The starting design is a 121-residue nanobody whose modelled complex gives it no reliable position on its target, a bacterial DUF2283 domain-containing protein. All structures here, and all verdicts on whether binding rises, falls or holds, are computed rather than measured.

The target sequence is: MIYDHEANIICLEVAKGKIHNAKEFGNFIIHISKAGKPILIEILDGSKFIGQMDKVKKIKKFSEEIATAS

The starting nanobody sequence is: EVQLVESGGGLVQAGGFLRLSCELRGSLDRLVGMAWFRQAPGKEREFVAGMNYTPEYAEFVKGRFTISRDNAKSTVYLQMSSLKPEDTAIYFCARLAAGFGLGDEDRYAYWGRGTQVTVSS

Here is the predicted structure of the unmutated complex.
Amino acid sequence: MIYDHEANIICLEVAKGKIHNAKEFGNFIIHISKAGKPILIEILDGSKFIGQMDKVKKIKKFSEEIATAS
Amino acid sequence: EVQLVESGGGLVQAGGFLRLSCELRGSLDRLVGMAWFRQAPGKEREFVAGMNYTPEYAEFVKGRFTISRDNAKSTVYLQMSSLKPEDTAIYFCARLAAGFGLGDEDRYAYWGRGTQVTVSS
């Protein structure tokens, strides 16, 4: 997990691979591979979530479960 | 929806000048790492210049190009001078995902459609 202070964005790398596309969901940007696998999640206004590491870890775990189930 | 819109391309004589612009439009209003890539016919796309906090340039730029940004306009500029026929290419603007190095092409999800730069001799 990386926090970009200038942009106020939390970056969560959830898999390895080349990013081909992104989808926006509210304060989240989900960067995906060509096959649709989540690679990286940007959380906008990340300072609101910085004290909520449990939620961030659950988002990563959920993305990994989606990737393995498909 | 996030969009990158390039402008400023065109035809110029060798030794000439062009200023490319890339505007970040949509719900994402924060510039992160922004970069210019180029692709000449029959060649692979290559990094030209990028900027997060400080500018970085490909070796072939040799001080001829200057990257800058205007955060209030969500816009990145590439001032090109001393242009050569070898600089002829489609120039693409791209947004780097936060927290990564500017040269990591695999970390850019948002790309502009490109703007043609043609330098005649």

Numbering is sequential along each chain, with no antibody scheme, and residues belong to the binder unless marked as the target's. Each candidate is built on the current lead, initially the starting design.

With V32N in CDR1, Y53I in CDR2 and R107Q in CDR3, is the nanobody predicted to bind the target more tightly than the starting design?

No, predicted binding is weaker. Neither design can be placed reliably, so contacts offer no explanation.

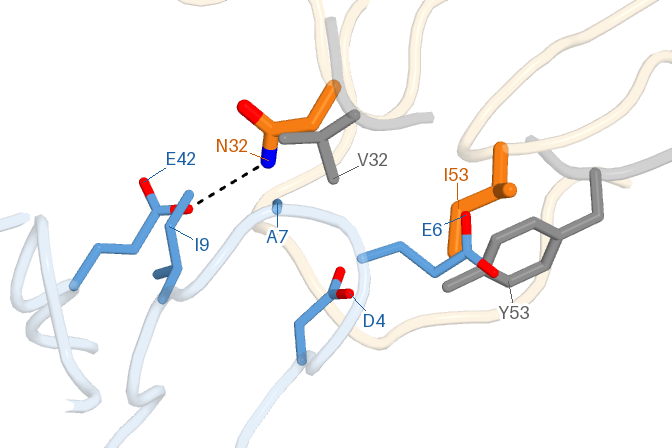
V32N and Y53I are shown with target D4, E6 and A7, with old side chains gray, new ones orange and target residues blue. Only one of the repeated predictions is pictured each time, with dashes for its possible hydrogen bonds; the text follows the consensus of the predictions, so the two can differ.

Does L28W in CDR1, joined by A97R, A98K and Y108F in CDR3, compromise modelled binding?

Yes, it does. Three of the new side chains are larger and two add positive charge, but without a dependable pose the cause is unknown.

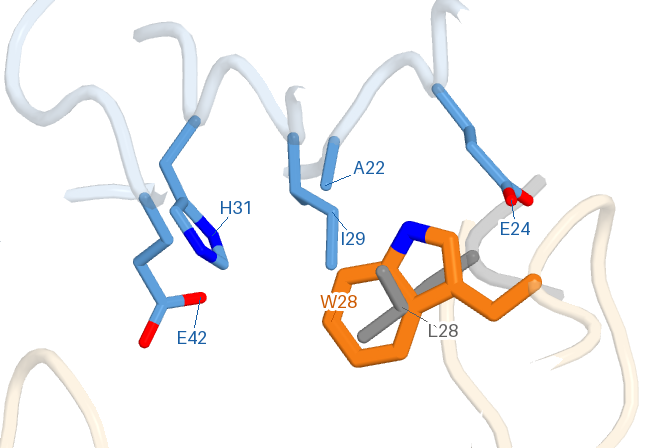
L28W is shown with target E24, I29 and H31, the old binder overlaid on the new pose.

Is a candidate with R30L and V32I in CDR1 and Y110F in CDR3 expected to be worse at binding?

No, it is predicted to be about equivalent, and the starting design stays. This candidate can be placed, however: L30 rests against target A7, I32 grazes target D4 and A7, and F110 lies on the nonpolar target A22 and I29.

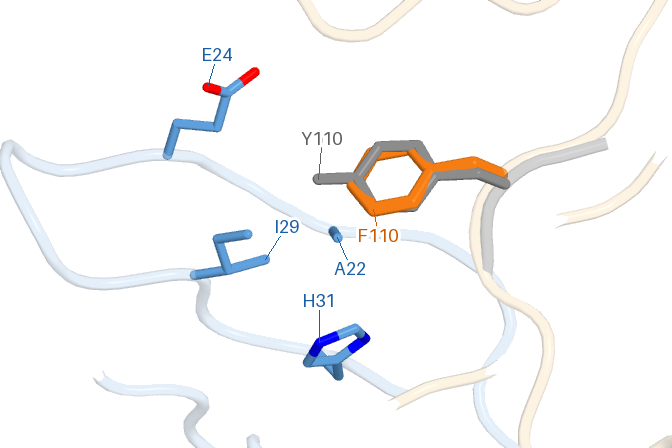
Y110F is shown with target A22, E24, I29 and H31.

Do the CDR3 substitutions R95N, A98P and Y110H give tighter computed binding than the current lead's?

No, computed binding is looser. Proline restricts a loop's backbone and removes a hydrogen-bond donor, which might contribute, but no clear pose is available to check this.

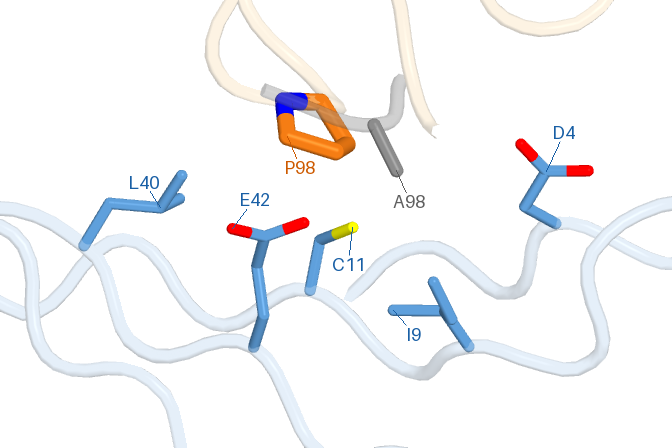
A98P is shown with target I9, C11 and E42.

Is a candidate that alters all three loops, through S27H, Y53V, R95Q and R107L, predicted to hold the target more tightly?

No, its predicted hold is weaker. Two positive charges are gone from CDR3, though the placement is too uncertain to say whether that matters.

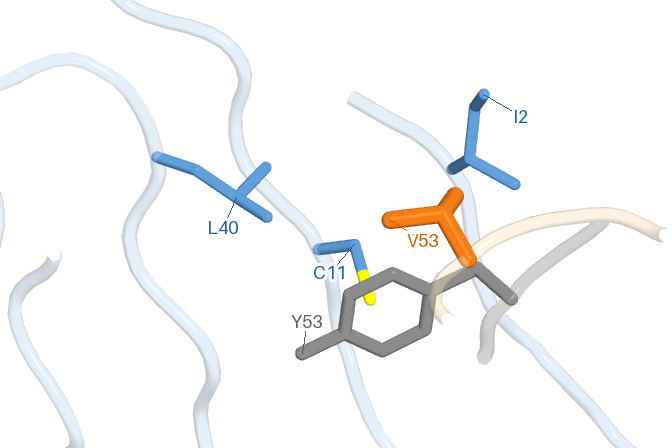
Y53V is shown with target I2, C11 and L40, the old binder overlaid on the new pose.

Do L28F in CDR1 and A98V in CDR3 compromise predicted binding?

No, they improve it, and both are carried forward. The nanobody now takes a definite position, with F28 against target E24, I29 and L44. V98 nestles among target strand residues D4, I9 and C11, while its backbone hydrogen-bonds to target E42. Added nonpolar surface probably helps seat the loops, although neither substitution can be credited alone.

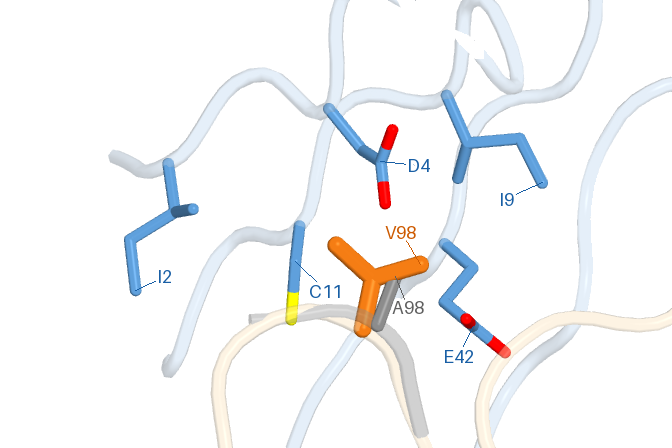
A98V is shown with target D4, I9, C11 and E42.

In CDR3, F100 leans on target L40, while D106 lies against target K18 and pairs backbones with target I19. R107 forms a salt bridge to target E13 and a hydrogen bond to the backbone of target G17. Is the F100V, D106E, R107Y candidate predicted to bind worse than the current lead?

Yes, predicted binding is worse, and the pose becomes uncertain. Tyrosine cannot keep the salt bridge, but any of the three substitutions could be responsible.

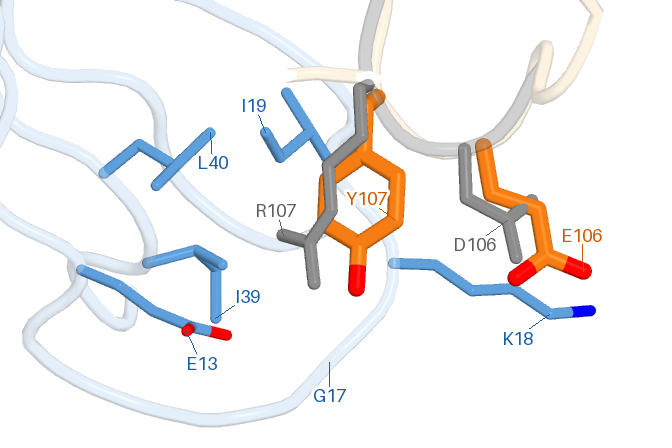
R107Y and D106E are shown with target E13, G17, K18 and I19.

S27 and Y110 both hydrogen-bond to target E24, and Y110 also covers target A22 and I29. R30 pairs its charge with target D45, and V32 brushes target D4, A7 and I9. Do S27Y, R30L, V32Y and Y110N tighten modelled binding?

No, they loosen it greatly, leaving no reliable placement. Losing the ring at 110 while fitting two tyrosines into CDR1 is a plausible cause.

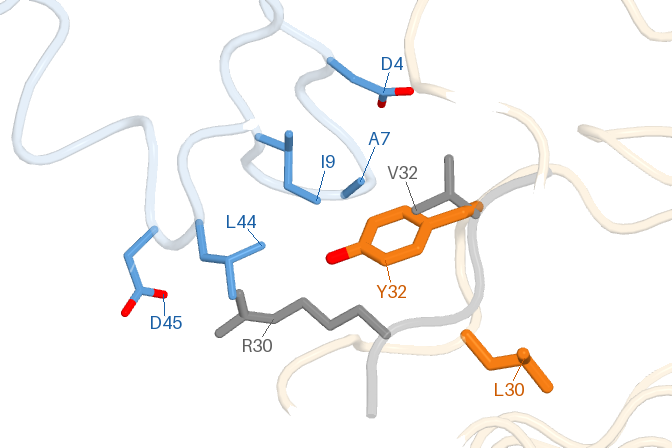
R30L and V32Y are shown with target D4, A7, I9 and D45.

L31 in CDR1 has no lasting target contact, whereas D106 meets target K18 and I19. Is the L31G, D106Y candidate expected to bind more tightly?

No, expected binding is far weaker, and the nanobody has no settled position. The old contacts do not explain so large a drop.

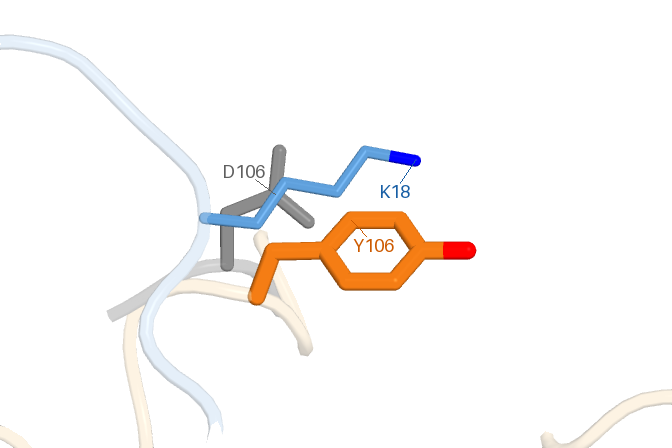
D106Y is shown with target K18.

Y53 in CDR2 lies against target D4 and E6, hydrogen-bonding to the former, while F100 rests on target L40 and L31 lacks a steady partner. Do L31G, Y53K and F100T compromise computed binding?

No, they bring a large computed improvement, and this candidate becomes the current lead. K53 forms salt bridges with target D4 and E6, G31 skims target E6 and A7, and T100 only brushes target L40. Elsewhere, Y110 gains contact with target H31, while S27, F28 and R30 lose their respective links to target E24, I29 and D45.

A positive charge beside two acidic residues is the likeliest benefit, though it is not isolated. L31G also belongs to the preceding candidate, which shows how little a combined result says about one member.

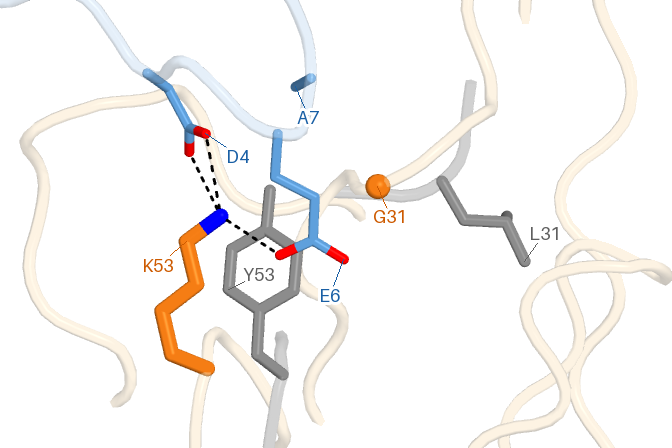
Y53K and L31G are shown with target D4, E6 and A7.

At the end of CDR3, Y108 lightly touches target I19 and A109 sits against target N21 and A22. Is the Y108L, A109L candidate predicted to be a worse binder?

Yes, it is predicted to be far worse, with no trustworthy pose. The target strand may leave too little room for leucine at 109, or the ring at 108 may support the loop.

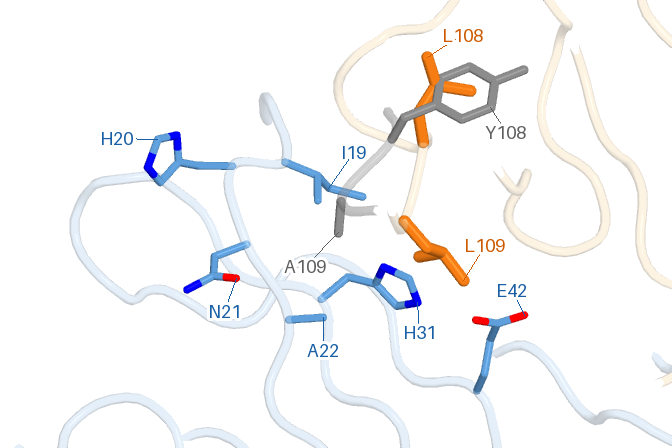
A109L and Y108L are overlaid on the lead's pose, with target I19, N21 and A22.

L96 just reaches target E42, while V98 fits against target D4, I9 and C11 and bonds through its backbone to target E42. With L96K and V98Y, does the modelled nanobody bind more tightly?

No, it binds far less tightly in the model and loses its defined position. Tyrosine is probably too large for the valine's space, and a lysine near target E42 evidently does not rescue the pair.

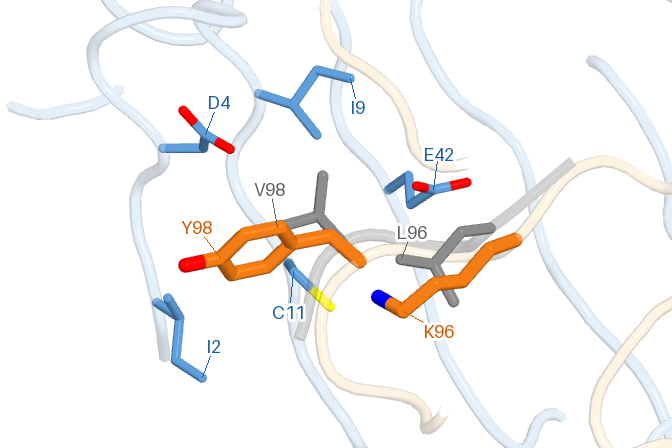
V98Y and L96K are shown with target D4, I9, C11 and E42.

R95 makes a salt bridge with target E42, G99 grazes target I2, and A109 adjoins target N21 and A22. Are R95M, G99R and A109P predicted to strengthen binding?

No, predicted binding is much weaker and the placement is unclear. Methionine cannot supply the charge pair, while replacing glycine and adding proline could both reshape CDR3.

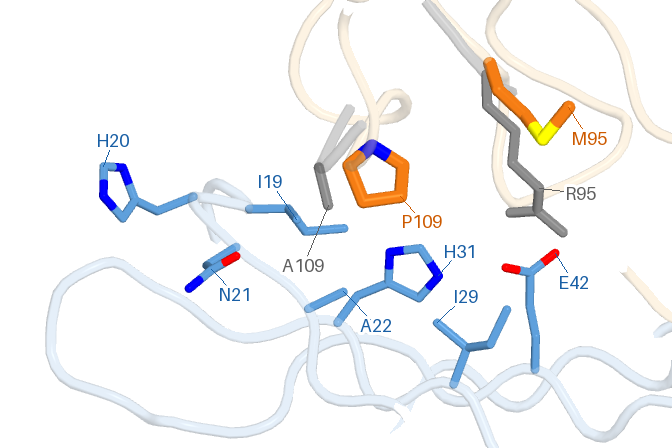
A109P and R95M are overlaid on the lead's pose, with target N21, A22 and E42.

A97 contacts target L40, V98 sits among target D4, I9 and C11, and Y108 skims target I19. Do A97V, V98E and Y108F compromise expected binding?

Yes, the expected loss is severe, and no dependable pose remains. Glutamate at 98 would put a negative charge on a partly nonpolar patch near target D4 and E42, making repulsion a likely contributor.

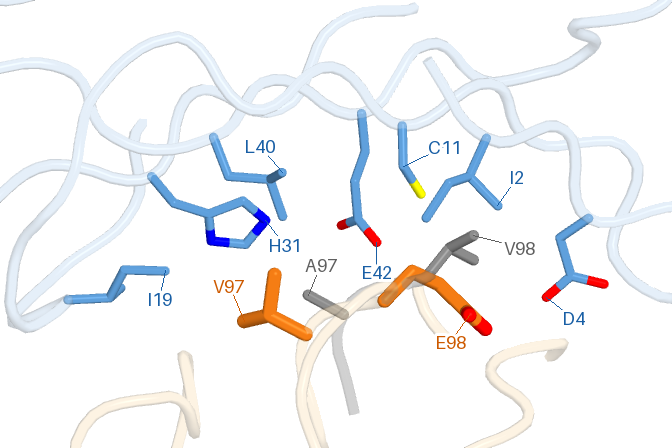
V98E and A97V are shown with target D4, C11, L40 and E42.

D29 in CDR1 has no steady partner, D106 meets target K18 and I19, and R107 links to target E13 and G17. Y110 covers target A22, I29 and H31, and both touches and hydrogen-bonds to target E24. Is the D29N, D106Y, R107N, Y110F candidate computed to bind worse?

No, computed binding is far better, and all four substitutions are kept. Y106 preserves the backbone bond to target I19 and spreads over target K18 and H20. F110 stays on target A22, E24 and I29 without the hydrogen bond, while N29 and N107 brush target L44 and I19, respectively. K53 and framework K73 now press against target E6, with K73 forming a salt bridge.

Broader aromatic contact and the new charge pair may outweigh the lost bridge to target E13. Earlier, D106Y with L31G fared badly, yet both are present here, so their effect seems to depend on the other residues.

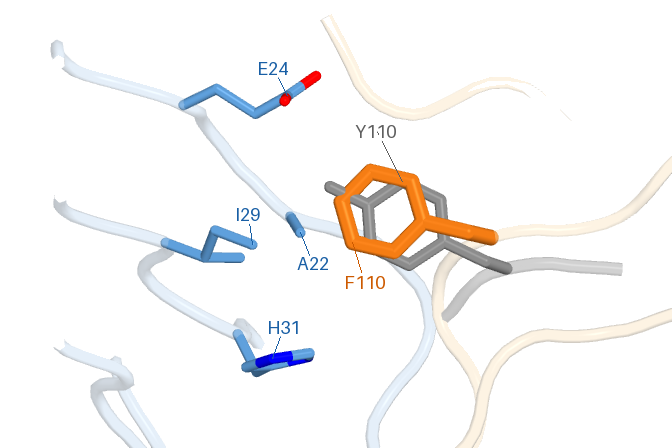
Y110F is shown with target A22, E24, I29 and H31.

F28 now rests on target D45, and K53 bridges to target D4 while touching target E6. L96 grazes target E42, and A109 lies on target N21 and A22. Do F28H, K53N, L96N and A109W give tighter predicted binding?

No, predicted binding is far looser, with no clear pose. Removing the charge at 53 and putting tryptophan in an alanine's space are both reasonable suspects.

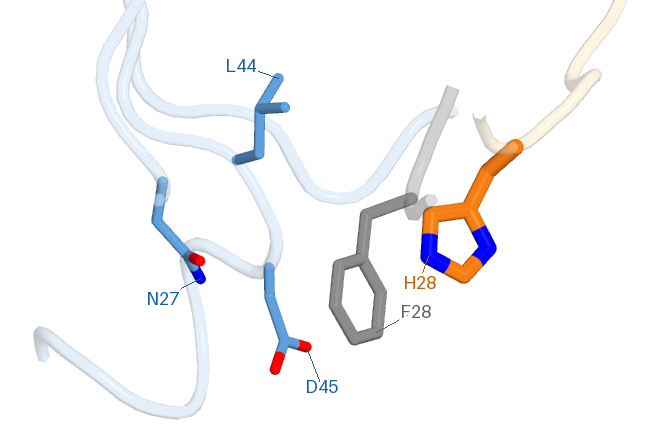
F28H is overlaid on the lead's pose, with target N27, L44 and D45.

With F28 on target D45, K53 at target D4 and E6, and D104 in CDR3 lacking a stable contact, is the F28G, K53R, D104N candidate modelled to bind more tightly?

No, modelled binding is essentially unchanged, so the current lead stays. R53 forms salt bridges with target D4 and E6, G28 lightly touches target A7, I9, L44 and D45, and N104 still has no steady partner. This suggests that either positive residue serves at 53 and that the ring at 28 is dispensable in this setting.

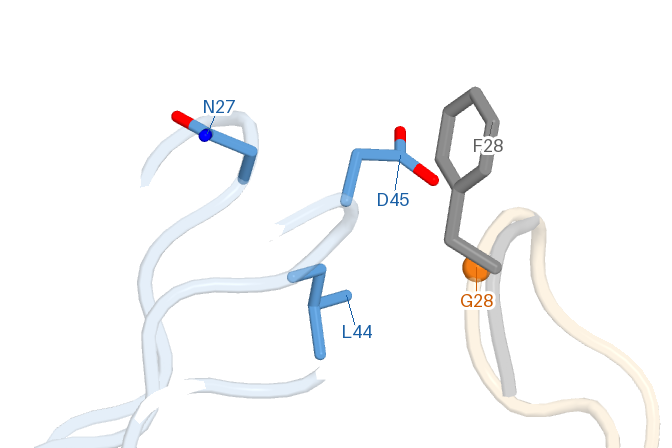
F28G is shown with target N27, L44 and D45.

Given that R95 pairs with target E42 and T100 only skims target L40, do R95M and T100S compromise predicted binding?

Yes, they compromise it heavily, and the nanobody can no longer be placed reliably. Since T100S removes just a methyl group at a marginal contact, the lost salt bridge is the likelier cause.

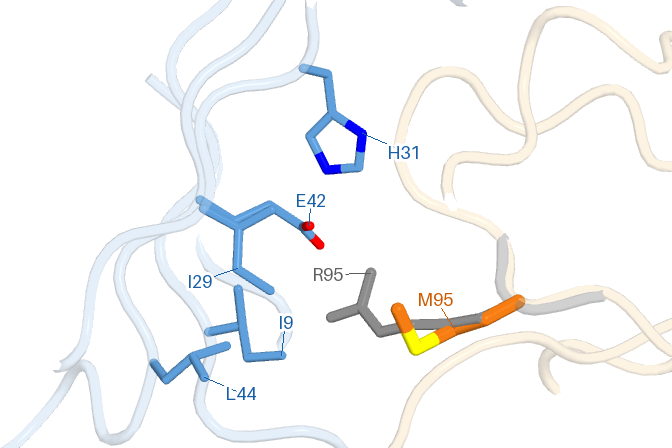
R95M is overlaid on the lead's pose, with target I29, H31 and E42.

R95 and V98 both engage target E42, and V98 also fits against target D4, I9 and C11. Is the R95G, V98M candidate expected to be worse at binding?

Yes, it is expected to be much worse, and its position is unresolved. Glycine removes the salt bridge, and the longer methionine may fit poorly where valine sits.

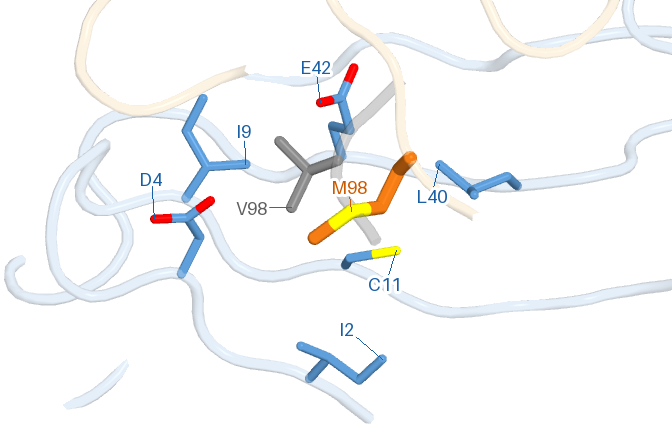
V98M is overlaid on the lead's pose, with target D4, I9, C11 and E42.

Which design comes out best overall?

It is the one carrying L28F, D29N, L31G, Y53K, A98V, F100T, D106Y, R107N and Y110F. It is predicted to bind far better than the starting design, with a confidently modelled interface.

Its sequence is: EVQLVESGGGLVQAGGFLRLSCELRGSFNRGVGMAWFRQAPGKEREFVAGMNKTPEYAEFVKGRFTISRDNAKSTVYLQMSSLKPEDTAIYFCARLAVGTGLGDEYNYAFWGRGTQVTVSS

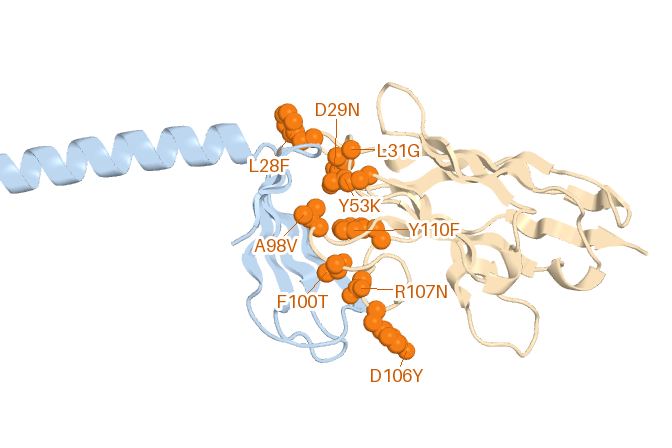
The whole complex shows the target in pale blue and the binder in pale orange, with side chains that differ from the start as orange spheres.

What does this target want from a binder?

The predictions favor a CDR3 fitted closely to the target's strands, although every substitution comes in a group and individual roles remain inferences. Arginine at 95 pairs with target E42. Compact nonpolar residues make the close contacts: A97 on target H31 and L40, V98 on target D4, I9 and C11 with a backbone bond to target E42, and A109 on target N21 and A22. Aromatic rings suit 106, over target K18 and H20 beside the backbone bond to target I19, and 110, over target A22, E24 and I29.

They also favor positive charge facing target D4 and E6, supplied by lysine or arginine at 53 and supported at target E6 by framework R69 and K73. Position 28 appears more forgiving. The predictions argue against removing the charge at 95 or 53, putting long, bulky or charged residues or proline at 98, enlarging 109, or replacing tyrosine or phenylalanine at 110 with a smaller polar side chain.